The target was the phosphocarrier protein HPr from Planctomycetaceae: MMEPRHIEMGDLHSCSEEVIVNLEHGLHLVPCSKIAELARSHECEIHIRKLDQVVDAKAVFDLMTLRADQGTHLIIEAEGPFAEQAVQQMRDLFENDFYVDRSRPS

The starting binder was a nanobody, numbered sequentially rather than by an antibody scheme: EVQLLESGGGEVQPGGSLRLSCAASGFTISDYATSWYRQAPGKQREWVSTINKDGKTLYAESVKGRFTISRDNAKNTLYLQMSSLRAEDTAVYYCATLARPNPRNPFNWKFYWGQGTLVTVKP

The two are predicted to dock like this:
């Protein structure tokens, strides 16, 4: 059975969702690298917004410029193929604190 | 028009408790993540706590276990229950939300702040 999504057929497919940074030291290199890796696995354009600042989620060093501390509200914006799936995967990444192992002994 | 109005601040002894309220109008509080921030004299504004639209709560490490964020959807009001208060909790407390007021521009998110309520923990 065909499941053509009217959203996928539209060249104007777009999705946005807010996420909260919940890392004590914010979005430093490790979480930014994980964001970029996930974003690069998608064909769509993905941007992250902090207030008026917008950066390409596929670019680690651009993500670092956000300087997003714990508690920062960010918007994930996606346009293109499977934008909703990309936003949901980004939301899952933030909600799981980037899968940082907080239980590992130091 | 989105508006946030804090109340419930005042003076309290160390170890005491206060409950802050943030009355929201112009939007439904459960549709967005809503946060408390605070700013002590001479310091930058810092994040305290967030409740997201799904009801998940997040806390800064400095307040975890002492503060509880909640909301009452029927009253469209956000709360911060503060206990075991310390001198370092003295600050102006603000509620804030990030919302999208214009449905014709779905990427036009705006950040809204209340005017703040002062909490003073006596030395």

Every structure and effect described here came from computational prediction, and none was measured.

## Variant 1: L98Y

With L98Y installed, the nanobody was predicted to be a far superior binder. Leu98, in its CDR3 loop, had rested against the target's His73 and Ile75. Tyr98 kept both contacts, reached target Glu18 and hydrogen-bonded to the backbone of target Leu51. Binder Pro106 also gained a backbone hydrogen bond to target Ser16. Tyrosine probably suited the site because it combines a broad ring for packing with a hydroxyl at its tip. This variant became the running best.

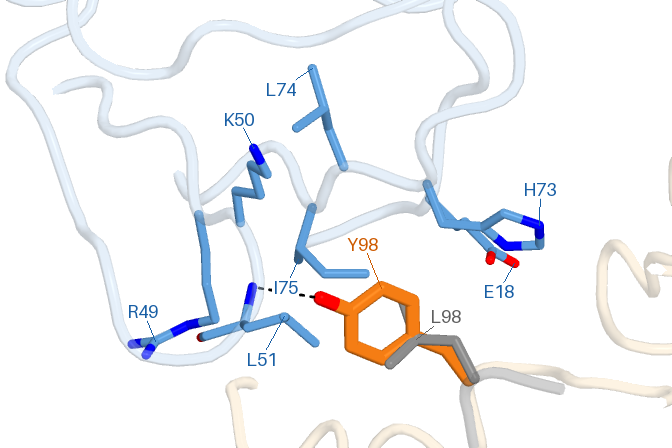
L98Y near target Glu18, Leu51, His73 and Ile75, with the old side chain gray, the new one orange and target residues blue. Only one of the repeated predictions is pictured each time, with dashes for its possible hydrogen bonds; a bond that most other predictions lack is treated as absent in the text.

## Variant 2: L58E

As I read the prediction, L58E was a large loss for binding. Leu58, in CDR2, had lain against the target's Ile20 and Asn22. The variant could not be placed reliably on the target, so its contacts were unknown. A charged carboxylate beside hydrophobic Ile20 may have been costly, since it would give up water with little in return. Leu58 stayed.

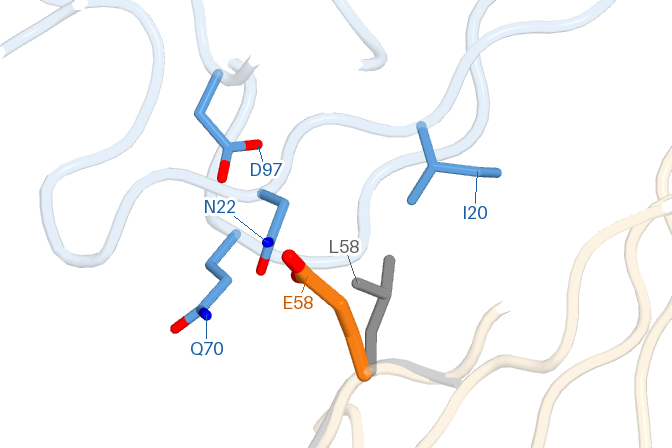
L58E laid onto the earlier design's pose, near target Ile20, Asn22 and Gln70.

## Variant 3: I29L, P106T and K110E

The variant with I29L, P106T and K110E was expected to bind more tightly than the running best. In CDR3, Thr106 kept proline's contact with target Ser14 and its backbone hydrogen bond to Ser16, then added a hydrogen bond to Ser14 and contact with Cys15. Binder Phe107 gained a backbone hydrogen bond to target Arg49. Binder positions 29 and 110 made no lasting contact before or after. Threonine's hydroxyl offered a plausible explanation, but the changes were not tested separately. All three were carried forward.

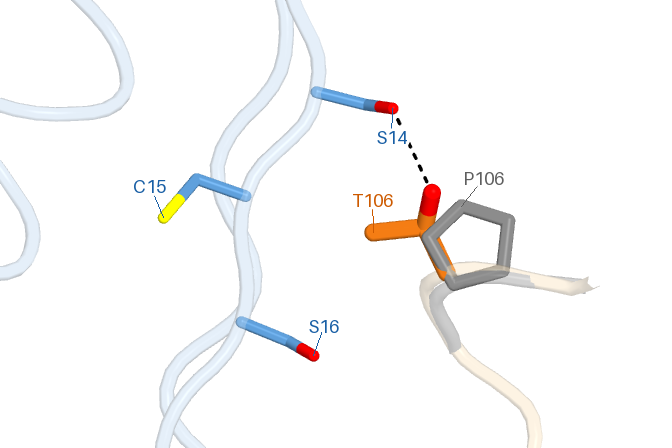
P106T beside target Ser14, Cys15 and Ser16.

## Variant 4: L58I

Introduced into this binder, L58I was a roughly neutral change for predicted binding. Ile58 still met the target's Asn22 but lost leucine's contact with Ile20. That contact was apparently dispensable when the side chain remained hydrophobic and of the same size. The running best kept Leu58.

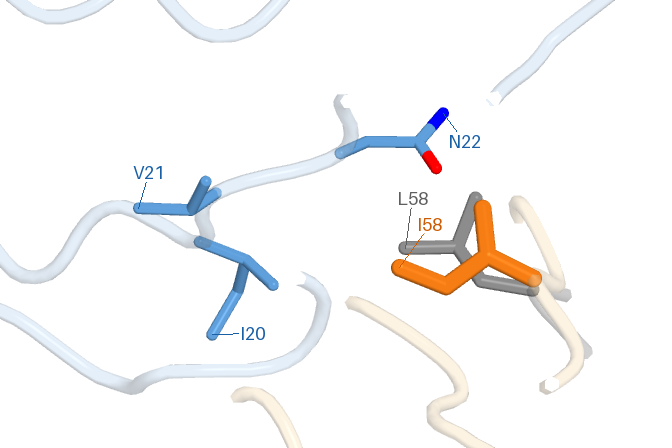
L58I beside target Ile20, Val21 and Asn22.

## Variant 5: K53N

K53N left the binder's modelled hold on the target looser than that of the running best. Lys53, in CDR2, had formed a salt bridge with target Glu17 while lying near the like charge of target Arg91. The shorter, neutral Asn53 lost the bridge and only grazed Arg91. The attraction seemed to be worth more than relief from the repulsion, and Lys53 was retained.

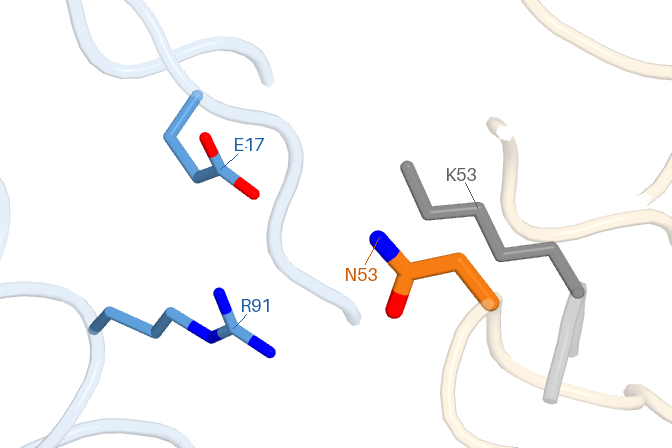
K53N with target Glu17 and Arg91.

## Variant 6: A33R, T50H and W109E

The computed effect of A33R, T50H and W109E on binding was strongly detrimental. Arg33, in CDR1, added salt bridges to target Glu18 and Glu95, and His50, in CDR2, added a hydrogen bond to target Asn22. In CDR3, Glu109 formed a salt bridge with target Arg49, but gave up tryptophan's packing across Ser16, Glu17 and Glu18 and sat near the target's negative Glu77. The new polar pairs may not have repaid the lost packing and the cost of burying charges. None of the changes was kept.

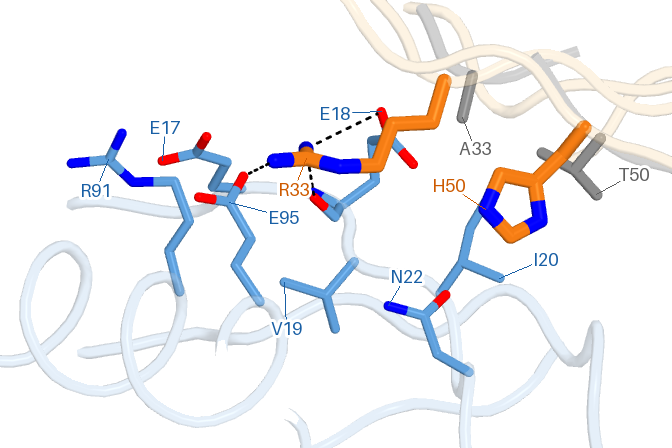
A33R and T50H near target Glu18, Ile20, Asn22 and Glu95.

## Variant 7: F111I

With F111I installed, the nanobody was predicted to be a far inferior binder. Phe111, in CDR3, had covered the target's Leu51 and His73, whereas Ile111 hardly reached Leu51. Binder Tyr98 also lost contact with target Glu18, and binder Phe107 lost its backbone hydrogen bond to Arg49. Hydrophobicity alone appeared insufficient here without the reach and flat face of the ring. Phe111 remained.

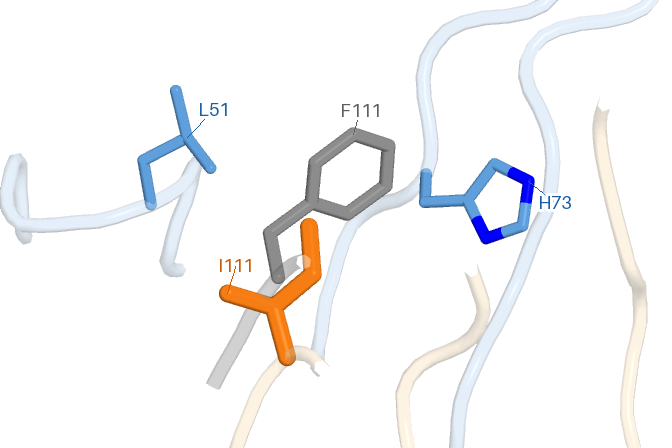
F111I beside target Leu51 and His73.

## Variant 8: A33L, T106P and W109F

Going by the prediction, A33L, T106P and W109F together were a loss for binding. Leu33 added packing against target Glu18 and Val19. Pro106, however, lost threonine's contacts with target Ser14 and Cys15, and Phe109 lost tryptophan's hydrogen bond to target Ser16 and its contact with Glu17. The CDR3 losses plausibly outweighed anything gained in CDR1, and the set was dropped.

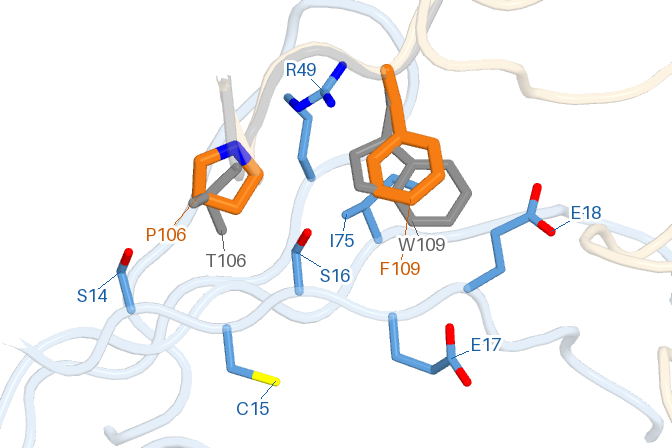
W109F and T106P near target Ser14, Ser16, Glu17 and Ile75.

## Variant 9: Y98L, R104S and T106P

The variant carrying Y98L, R104S and T106P was expected to bind less tightly than the running best. Leu98 touched the target's Glu18, His73 and Ile75 but had no hydroxyl to bond with Leu51. Pro106 held only its backbone hydrogen bond to target Ser16, and binder position 104 made no stable contact either way. A salt bridge formed between binder Asp54 and target Arg91, but apparently did not make up for the losses. The running best was unchanged.

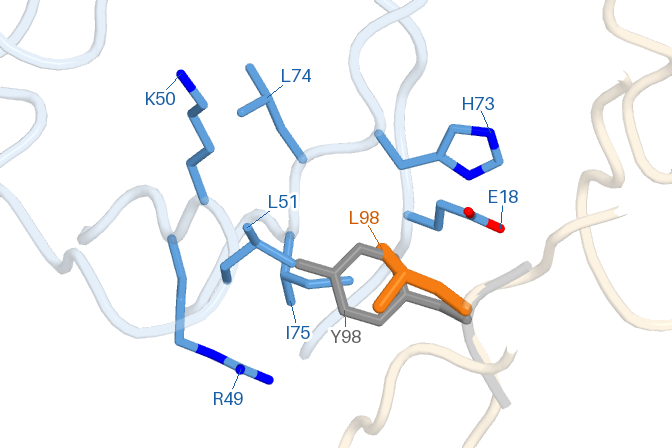
Y98L among target Glu18, Leu51, His73 and Ile75.

## Variant 10: Y32A, Y98M and F107S

Introduced together, Y32A, Y98M and F107S were a major setback for predicted binding. Met98 kept the target's His73 and Ile75 but lost Glu18 and the bond to Leu51. Phe107 had spread over target Ser14, Ser16 and Glu77 and bonded through its backbone to Arg49, while Ser107 merely brushed the two serines. Neighbouring Thr106 also let go of target Ser14 and Cys15, suggesting that the ring had helped seat the loop. Binder position 32 only skimmed target Glu18 in either form. All three changes were discarded.

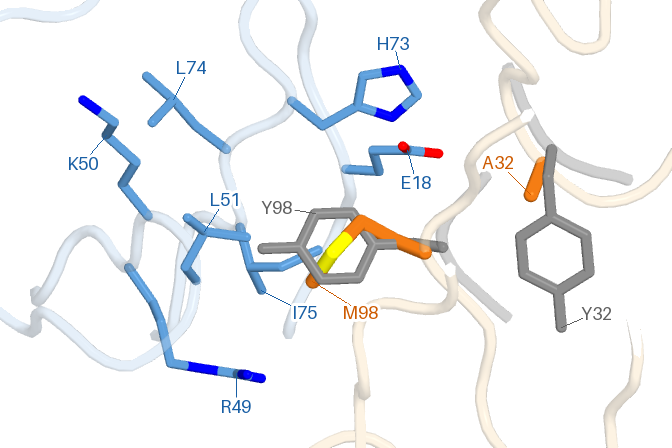
Y98M and Y32A near target Glu18, Leu51, His73 and Ile75.

## Variant 11: Y32G, L58T and Y98S

Y32G, L58T and Y98S left the modelled hold on the target far looser. Ser98 retained only target Glu18, losing His73, Ile75 and the Leu51 bond. Thr58 scarcely met target Asn22, and Gly32 remained marginal. Binder Phe107 lost its bond to target Arg49, while binder Glu61 came near the like charge of target Glu24. Smaller side chains probably left two packing sites underfilled at once. The variant was set aside.

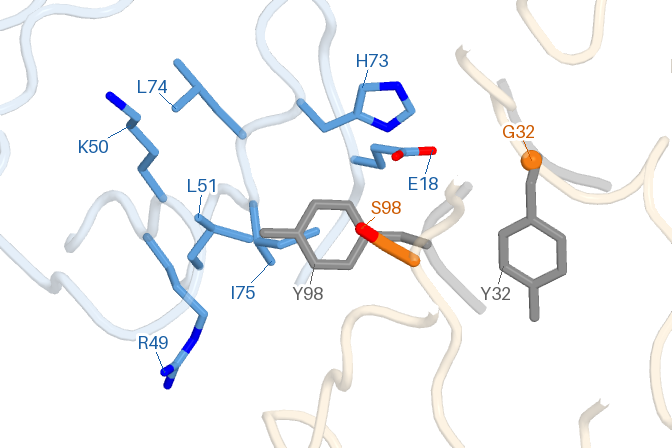
Y98S and Y32G near target Glu18, Leu51, His73 and Ile75.

## Variant 12: S35Q, T106S and W109L

The predicted effect of S35Q, T106S and W109L on binding was severely detrimental. In the running best, Ser35, Thr106 and Trp109 had hydrogen-bonded to the target's His73, Ser14 and Ser16, respectively. No dependable bound arrangement emerged for the variant, so new contacts could not explain the result. Crowding at position 35 and loss of the broad tryptophan ring were both possibilities. Nothing was carried forward.

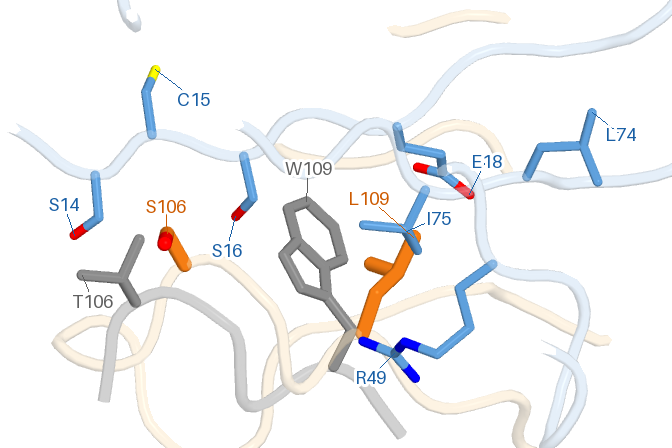
W109L and T106S laid onto the earlier design's pose, near target Ser14, Ser16, Arg49 and Ile75.

## Variant 13: Y98M, N105Y and T106P

With Y98M, N105Y and T106P installed, the nanobody was modelled as an inferior binder. Met98 again lacked the contact with target Glu18 and the bond to Leu51, and Pro106 again gave up target Ser14 and Cys15. Binder position 105 made no consistent contact as either residue. The changes were not kept. The drop was milder than in variant 10, which also carried Met98, hinting that the other changes there had added to the damage.

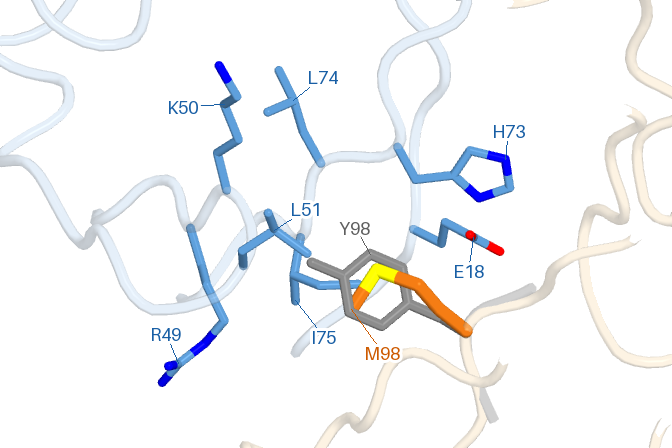
Y98M among target Glu18, Leu51, His73 and Ile75.

## Variant 14: K53R

As I read the prediction, K53R was essentially a non-event for binding. Arg53 reproduced lysine's salt bridge with target Glu17 and its closeness to target Arg91. Binder Thr106 lost its hydrogen bond to target Ser14 without evident cost. Taken with K53N, this suggested that position 53 needed a long, positive side chain, and that either kind would serve. Lys53 stayed.

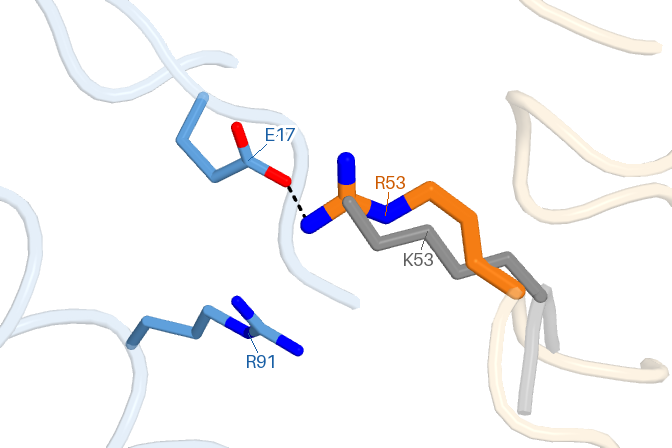
K53R with target Glu17 and Arg91.

## Variant 15: A33L, N52T and N108D

The variant with A33L, N52T and N108D was expected to bind more tightly than the running best. Leu33 preserved alanine's backbone hydrogen bond to target Glu18 and its contact with Ile20, while extending the packing to Glu18 and Val19. Binder positions 52 and 108 had no persistent target contact before or after. Fuller coverage of this target strand was a reasonable explanation, although A33L was never tested alone and had also appeared in the unfavorable variant 8. All three changes entered the running best.

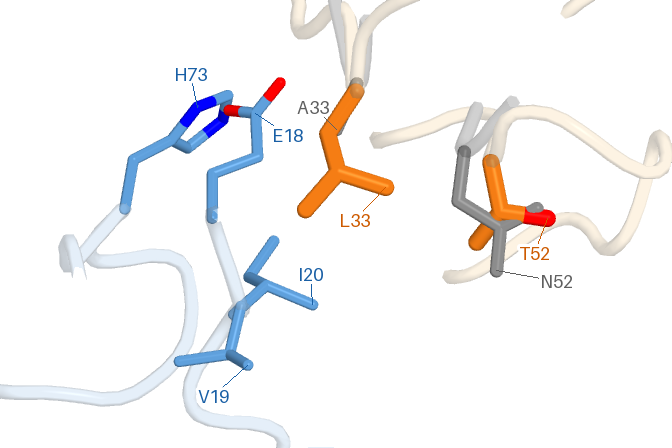
A33L and N52T near target Glu18, Val19 and Ile20.

## Variant 16: S35N

Introduced into this binder, S35N was a large setback for computed binding. Asn35, in CDR1, kept serine's hydrogen bond to target His73 and also pressed against that residue, as binder Leu33 now did. Binder Trp47 gained contact with target Ile20. However, binder Phe111 lost His73, and Trp109 lost its backbone bond to target Arg49. The extra bulk may have displaced CDR3 from more valuable contacts. Ser35 was retained.

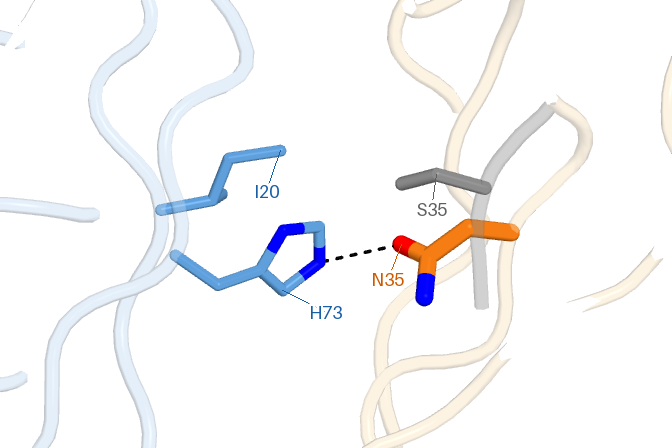
S35N with target Ile20 and His73.

## Variant 17: L33A, R104S and F111E

L33A, R104S and F111E left the predicted hold much looser than that of the running best. Ala33 gave up packing against target Glu18 and Val19, while Glu111 lost target His73 and only grazed Leu51. Binder position 104 still had no regular partner. Hydrogen bonds also vanished between binder Tyr37 and target Gly71, and from binder Phe107 and Trp109 to target Arg49. As with F111I, removing the ring may have unsettled its surroundings, though its share was not isolated here. The set was rejected.

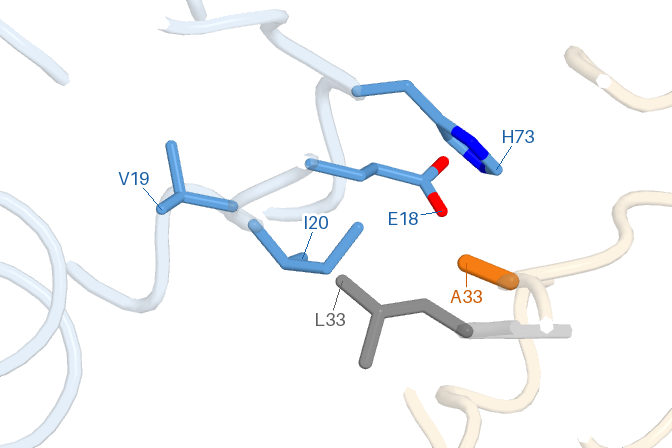
L33A beside target Glu18, Val19 and Ile20.

## Variant 18: Y98W

The modelled effect of Y98W on binding was detrimental. Trp98 lay against the target's Arg49, Leu51, His73 and Ile75, and binder Trp47 picked up target Ile20. Yet tyrosine's contact with Glu18 and its hydrogen bond to the Leu51 backbone were gone. A larger ring apparently could not replace a well-placed hydroxyl, and Tyr98 stayed.

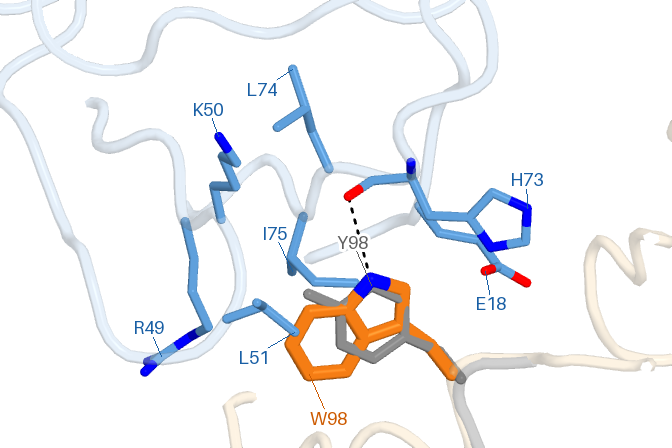
Y98W among target Arg49, Leu51, His73 and Ile75.

## What the target wanted from a binder

The best design overall was variant 15, which carried I29L, A33L, N52T, L98Y, P106T, N108D and K110E. It was predicted to bind far better than the starting nanobody, with a confidently modelled interface.

Its sequence was: EVQLLESGGGEVQPGGSLRLSCAASGFTLSDYLTSWYRQAPGKQREWVSTITKDGKTLYAESVKGRFTISRDNAKNTLYLQMSSLRAEDTAVYYCATYARPNPRNTFDWEFYWGQGTLVTVKP

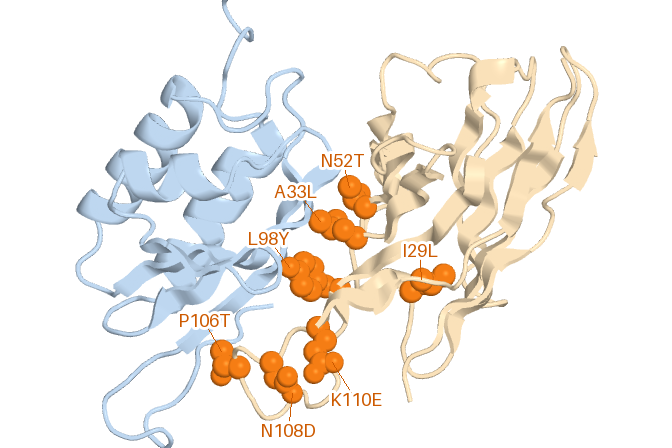
The whole final complex, with the target pale blue, the binder pale orange and side chains that differ from the start as orange spheres.

The predictions favored an aromatic CDR3 laid across the target's strands. The clearest preferences were for binder Tyr98, which packed against target Glu18, His73 and Ile75 while bonding to the Leu51 backbone, and for binder Phe111 over Leu51 and His73. Evidence from combined changes also supported binder Thr106 beside target Ser14 and Cys15, the rings of Phe107 and Trp109 around target Ser16, and Leu33 along target Glu18 to Ile20.

Elsewhere, the predictions favored a small hydrogen-bonding serine at binder position 35, lysine or arginine at 53 facing target Glu17, and leucine or isoleucine at 58 beside target Asn22. The binder's framework residues Tyr37 and Trp47 held the target around Gln70 and Gly71, but were never varied.

The predictions argued against enlarging Ser35, removing the charge at 53, placing an acid at 58 or replacing the CDR3 rings that met the target. Added contacts and salt bridges generally failed to improve predicted binding when those rings lost their packing or hydrogen bonds.